The target is a type III secretion system chaperone from Bordetella.

Target sequence: MSTDSVARLRDWGSSLEQALGIPIVIDQNGMLALTTKGGNVFSVAPAPVPMGLIFTGILGMADETVPASTLRALLMVNMATSLSGMASVGVAPVTHEILLKLTWMPNETSWTEPAFTGVLIAFAEHVDALAAAVRDGELEPILALASVADPSVVASATNPTDVA

Starting minibinder sequence: SSRFERVLEKAKEVVKEYLGEIDEDIEKYLENAVSYFFSKPIQAIVIILDLDDGSILAITLRKEDDKITMSVNGKEVDLD

In silico complex, binder last:
């Protein structure tokens, strides 16, 4: 049982409430749910490990209104790989929701309230950006993330067949 | 007719009090959040809207046993 993750989420939720001036509620399952500035929903739940949280955001529904090219672009984003938390996009098998999911498992030094707050804000912003791209069909920002990595780290991994 | 519709309509009323009118985008946002609250195994959600003056409107929905409550910026409102 992940009692430390639950206890920390409750403590950090209380601090977030004071900082934002809004009520933050952790339910009896240890879950927190919020809307983003873009009107999207996400949740935070304790992971089944001592120092871990799972962030889950809804980007849309994978129904006939979402083109295959949009889903393909989202899969390409998964291969670009974030440096922190390893967020990924998937489709829920029962509900067919398009989800952004982050399993955040930092080390002891990074298991802190400031780091949690930063991850939460960044996750919410990422949900908004991707959900807007899905809704509006504007995949260029998504494809830019999938195509561009840190030039100093992955420059040699740039697609060599793209231009020539 | 349903608890979903009652909560959604009350949320719309609250937002209209603060914004004057609500557009289709805000209606969809409220519907998304209330739908998430009813369809997921969560007991609470905080719906956050930015107001024009830079302040925040927070609507909190909670499930406790068989009862649903709504709070607006920490003040409970009557759903009935």

All the structures and binding effects described here come from computation rather than measurement.

## K40→Y and R62→P

What happens when the binder takes K40→Y in a loop and R62→P in strand 2? The pair is predicted to destabilize the complex severely. K40 starts in a salt bridge with target E97, while R62 grazes target V25. The variant cannot be placed reliably on the target. Proline lacks a backbone NH and may disrupt the strand, but the two effects cannot be separated. The starting design remains the running best.

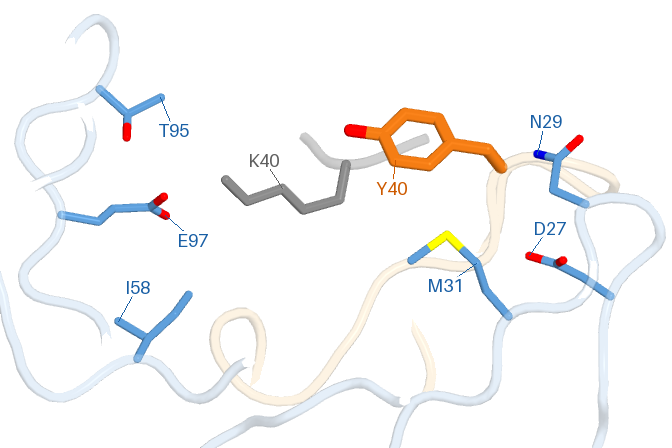
K40→Y laid onto the earlier pose near target M31, I58 and E97, with the old side chain gray, the new one orange and target residues blue. Throughout, dashed lines are the polar contacts of just the one model drawn; the text follows the consensus of the predictions, so the two can differ.

## A44→M

What does A44→M do in the binder's first strand? The modelled interaction gets much weaker, and the mutation is dropped. Alanine rests its methyl group against target V25, whereas methionine leaves no dependable binding arrangement. A compact side chain may suit this spot better than a long, flexible one.

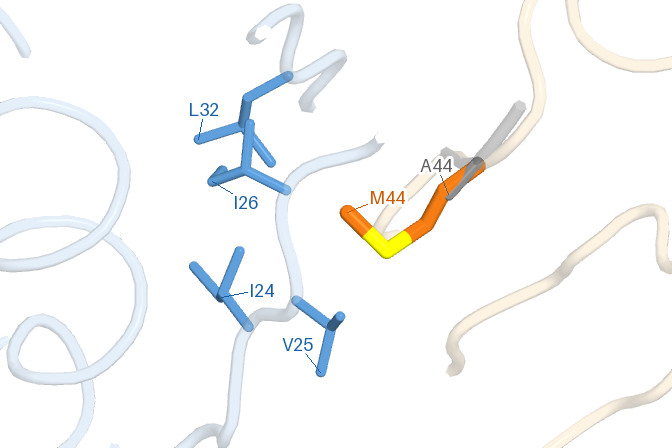
A44→M beside target I24, V25, I26 and L32.

## Y36→L and I56→Y

How does the binder fare with Y36→L in helix 2 and I56→Y in strand 2? It scores far below the running best. Y36 lies against target V41 and I58 and hydrogen-bonds to target S43, while I56 meets target I22. The variant's contacts are uncertain, but leucine offers neither ring nor hydroxyl, which may account for some of the loss. Neither mutation stays.

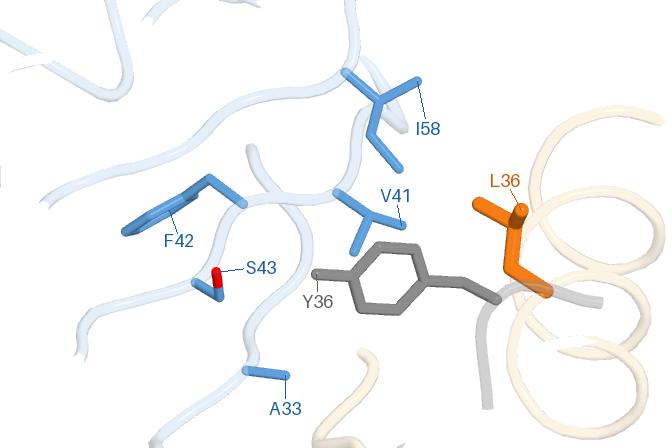
Y36→L among target V41, S43 and I58.

## Q43→K and A44→V

What about two neighbours, Q43→K in the loop and A44→V in strand 1? Together they are predicted to destabilize the complex greatly, and both are discarded. Q43 touches target D27 and makes a backbone hydrogen bond to it, and A44 sits against target V25. Although lysine might complement aspartate, no convincing pose emerges. Crowding by the branched valine is one possible cause.

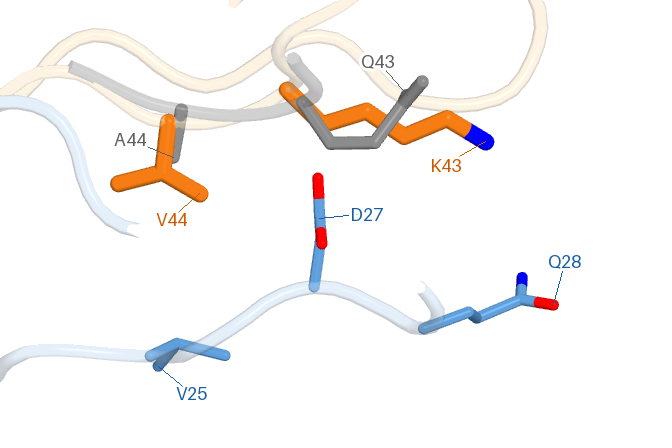
Q43→K and A44→V with target V25, D27 and Q28.

## P41→W and R62→M

Suppose the loop takes P41→W and strand 2 takes R62→M: what follows? The modelled interaction weakens sharply, so the running best stands. P41 only brushes target N29, as R62 does target V25, yet the variant finds no trustworthy placement. Such light contacts explain little, though proline's rigidity may help shape the loop.

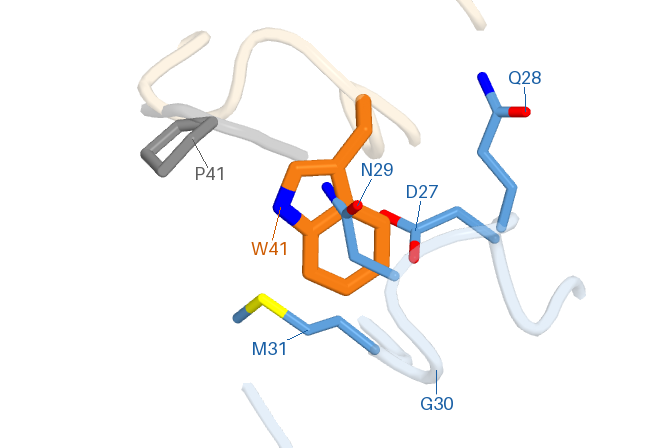
P41→W laid onto the earlier pose beside target D27, Q28, N29 and M31.

## P41→N and I45→F

Where do P41→N in the loop and I45→F in strand 1 leave the binder? The variant scores far below the running best and is set aside. Position 41 loses its faint touch on target N29. Phenylalanine keeps isoleucine's contact with target A33 and adds target L34, T35 and V41, while binder I48 also gains target L34. These added contacts do not explain the decline; losing proline may again matter.

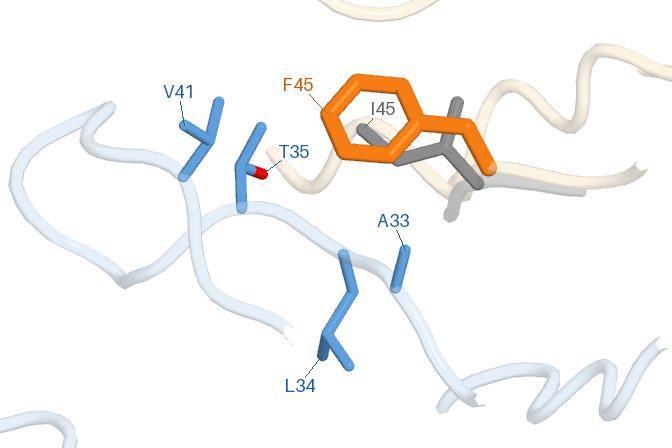
I45→F against target A33, L34, T35 and V41.

## K28→F

What comes of K28→F in helix 2? It is predicted to stabilize the complex greatly and becomes the running best. Lysine has no consistent target partner, and phenylalanine just reaches target R135. That contact seems too light to explain the whole gain. An aromatic ring can pair with arginine, however, and removing a nearby positive charge may also help.

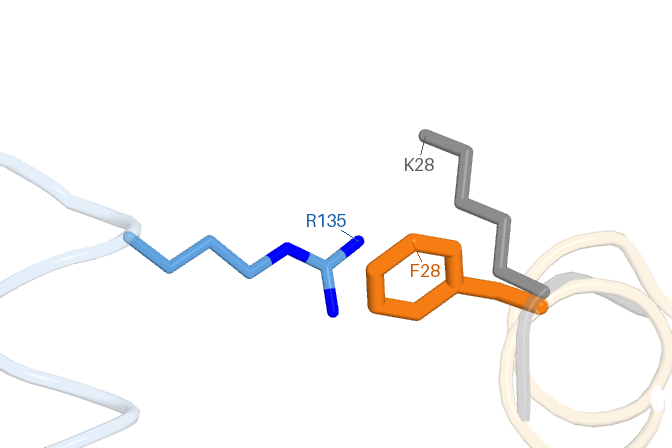
K28→F near target R135.

## Y29→T and T60→V

With F28 in place, what do Y29→T in helix 2 and T60→V in strand 2 bring? The modelled interaction gets stronger, and both are carried forward. Tyrosine covers target G38 and G39 and hydrogen-bonds to the G38 backbone; the smaller threonine sits against target T35 and G39.

At position 60, trading a hydroxyl for a methyl turns glancing contacts with target P23 and V25 into packing, plausibly suiting that nonpolar patch. Binder F28 also gains target G39, and binder V46 gains target P23. The credit belongs to the pair.

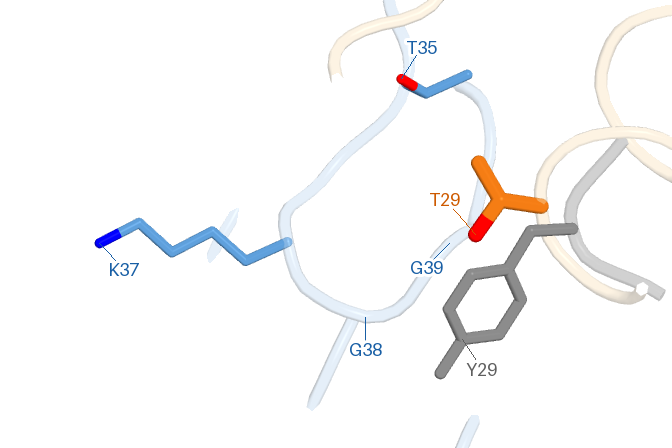
Y29→T beside target T35, K37, G38 and G39.

## K40→F and I48→N

How do K40→F in the loop and I48→N in strand 1 compare with the running best? They score below it and are not kept. The salt bridge to target E97 gives way to a light touch on target T56. N48 preserves isoleucine's contact with target I22 and its backbone bond to target T35, and adds hydrogen bonds to T35. These apparently fail to offset the pair's costs, which may include putting a polar amide against a hydrophobic neighbour.

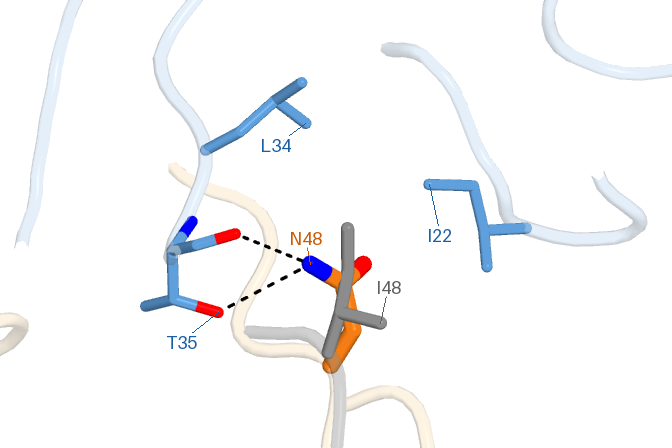
I48→N with target I22, L34 and T35.

## T29→N and A33→I

What if helix 2 carries both T29→N and A33→I? The modelled interaction becomes far weaker, and both are dropped. T29 rests on target T35 and G39, while binder A33 skims target T35 and V41. The variant has no reliable pose, so it is only an inference that the larger side chains crowd this face of the helix.

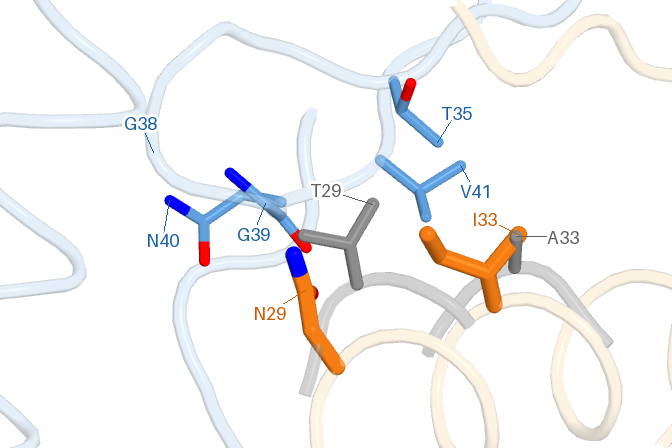
T29→N and A33→I laid onto the earlier pose near target T35, G39 and V41.

## I45→L and R62→V

What is the effect of I45→L in strand 1 with R62→V in strand 2? The combination is predicted to destabilize the complex heavily and is left behind. In the running best, I45 presses on target A33 and R62 on target V25. Both replacements are hydrophobic like those partners, yet the binder's placement becomes uncertain, and the contacts do not reveal why.

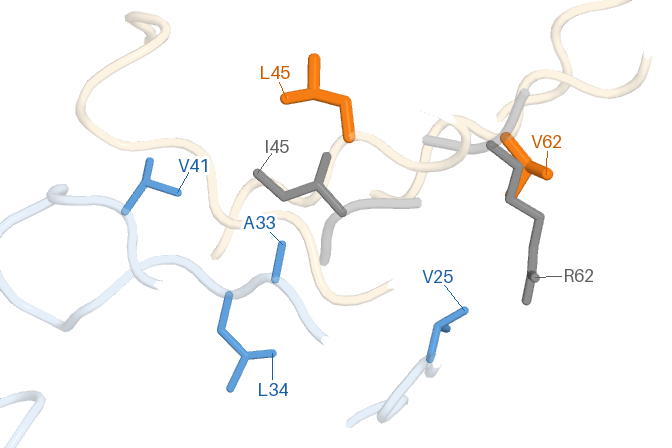
I45→L and R62→V laid onto the earlier pose with target V25, A33, L34 and V41.

## K40→S

And K40→S alone in the loop? The variant scores about level with the running best, which keeps K40. Serine loses the salt bridge to target E97 and finds no steady partner, while binder I42 picks up target A33. The salt bridge therefore appears dispensable, or at least replaceable.

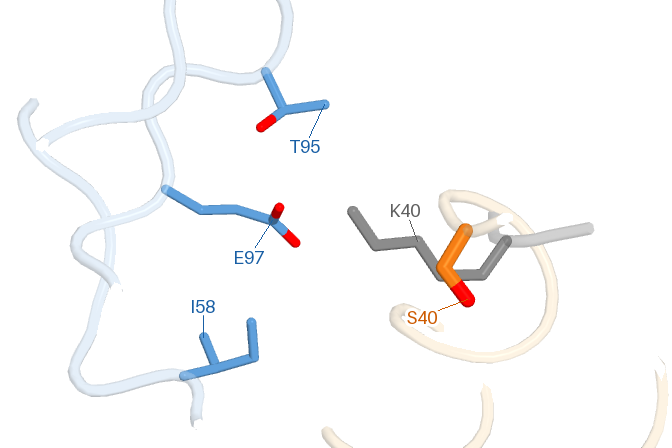
K40→S near target I58, T95 and E97.

## Y36→I and I48→F

How does the complex respond to Y36→I in helix 2 and I48→F in strand 1? The modelled interaction gets much weaker, and neither is retained. Beforehand, Y36 engages target V41, S43 and I58, and I48 engages target I22 and T35; afterwards, no credible arrangement is found. Both variants that remove Y36 fare badly, suggesting that it matters, although each carries a second mutation.

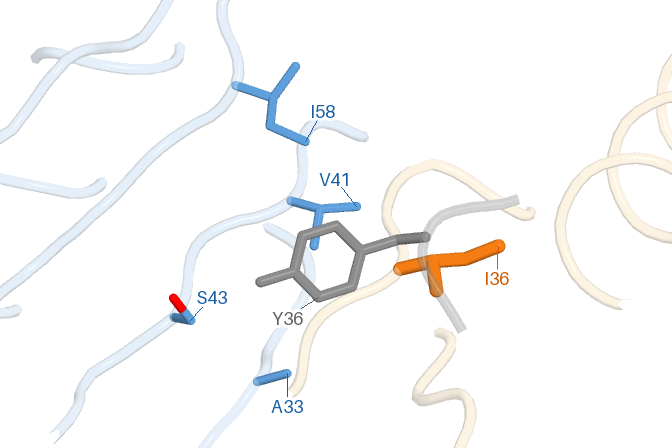
Y36→I laid onto the earlier pose among target A33, V41, S43 and I58.

## F28→V and V60→A

What results from F28→V in helix 2 and V60→A in strand 2? They are predicted to destabilize the complex, so F28 and V60 stay. Valine loses the ring's contacts with target G39 and R135. Alanine leaves target V25 and scarcely reaches target P23, and binder V46 loses both partners. Binder I45 gains target V41 and binder A58 gains target I22, but this seems too little to make up for the shortened side chains.

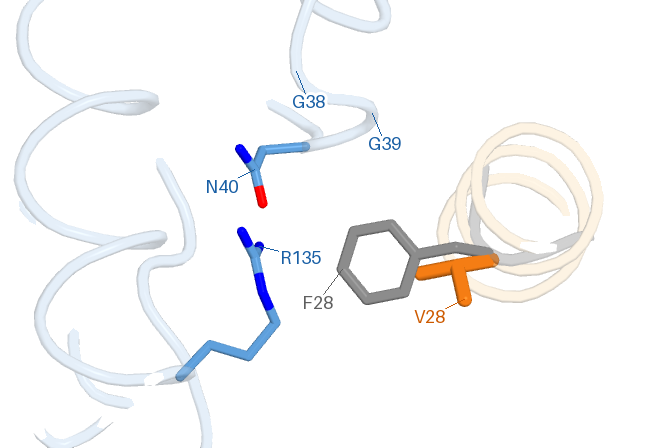
F28→V near target G38, G39, N40 and R135.

## I45→M

What does strand 1 make of I45→M? The modelled interaction is essentially unchanged, and I45 is kept. Methionine extends beyond target A33 to target L34, T35 and V41, while binder V60 loses target V25. The gains and the loss may cancel: touching more of the target need not improve a prediction.

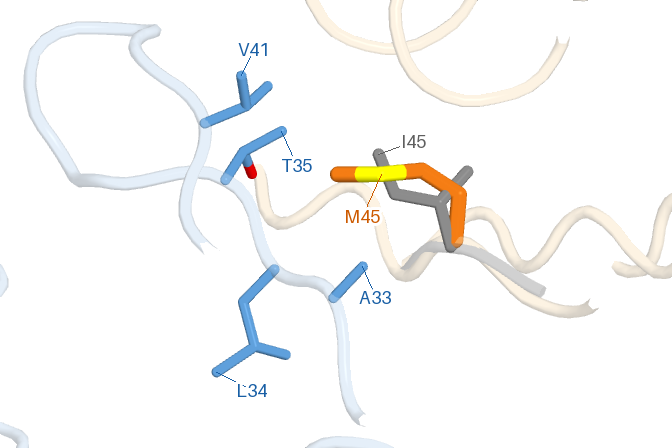
I45→M against target A33, L34, T35 and V41.

## A44→L and V60→D

Where does a variant with A44→L in strand 1 and V60→D in strand 2 land? It scores below the running best and is not adopted. Position 44 shifts from target V25 to target I24 and L32, and position 60 from target P23 and V25 to target I22. Nearby packing rearranges too, with binder V46 losing target P23 and V25 and binder I48 exchanging target I22 for L20. Leucine's bulk or aspartate's charge beside a nonpolar patch could be responsible.

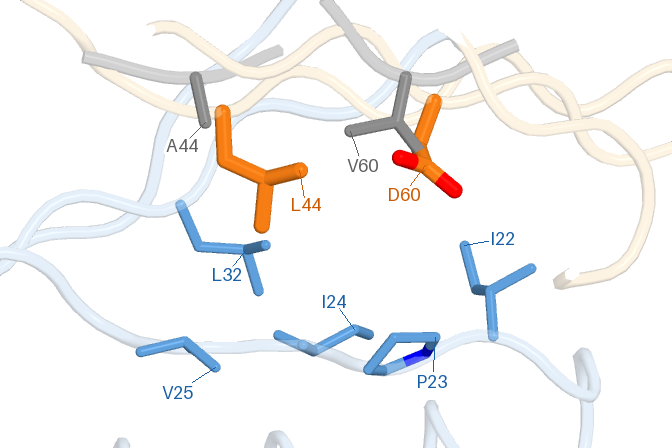
A44→L and V60→D with target I22, P23, I24, V25 and L32.

## V46→N and A58→G

What happens with V46→N in strand 1 and A58→G in strand 2? The pair is predicted to stabilize the complex and joins the running best. N46 keeps valine's backbone pairing with target A33 and T35 and its contact with target L34. It trades packing against target P23 and V25 for I24, and its amide hydrogen-bonds to the backbones of target V25 and A33.

Glycine gives up alanine's contact with target P23 and only grazes target I22, while binder I56 gains target L20. Satisfying the target's backbone polar groups may drive the improvement, with glycine perhaps making room, but neither mutation is tested alone.

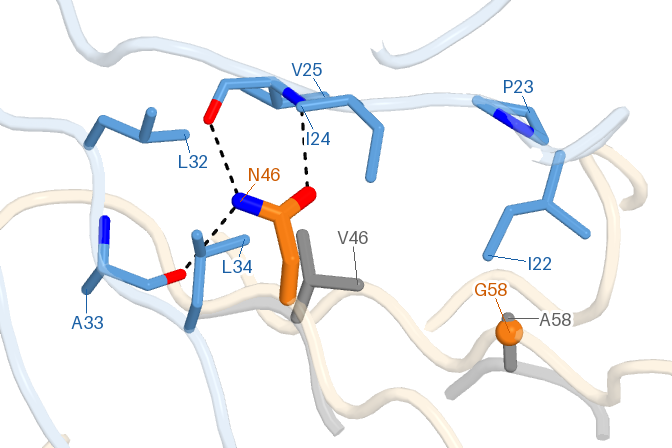
V46→N and A58→G among target I22, P23, I24, V25, A33 and L34.

## What the predictions favor

The best design overall carries K28→F, Y29→T, V46→N, A58→G and T60→V. It scores far above the start, and its interface is predicted with confidence.

Final sequence: SSRFERVLEKAKEVVKEYLGEIDEDIEFTLENAVSYFFSKPIQAINIILDLDDGSILGIVLRKEDDKITMSVNGKEVDLD

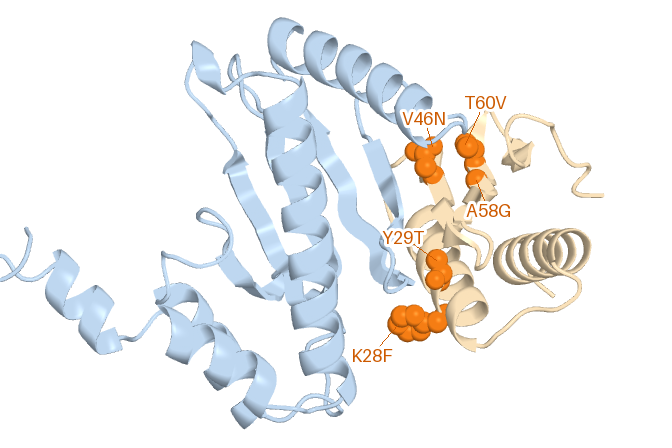
The whole final complex, with the target pale blue, the binder pale orange and side chains that differ from the start as orange spheres.

The predictions favor a binder whose first strand pairs its backbone with target A33 and T35. Along that strand they favor a small A44, hydrophobic I45, I47 and I48, and, alongside G58, an asparagine at 46 that reaches the target's backbone. In the preceding loop, I42 meets target M31 and Q43 bonds to target D27. On strand 2, nonpolar I56 and V60 cover target L20, I22 and V25.

On helix 2, the clearest single gain is an aromatic ring at 28, near target G39 and R135. The favored helix also has a compact T29, an N32 that bonds to the backbone of target G39, and Y36, with its ring on target V41 and I58 and its hydrogen bond to target S43.

Serine at binder position 40 and methionine at 45 are tolerated without predicted benefit. The predictions argue directly against methionine at 44. More tentatively, since these mutations come in pairs, they argue against replacing the binder's Y36, P41, I48 or R62, enlarging its A33, or making position 60 smaller or charged.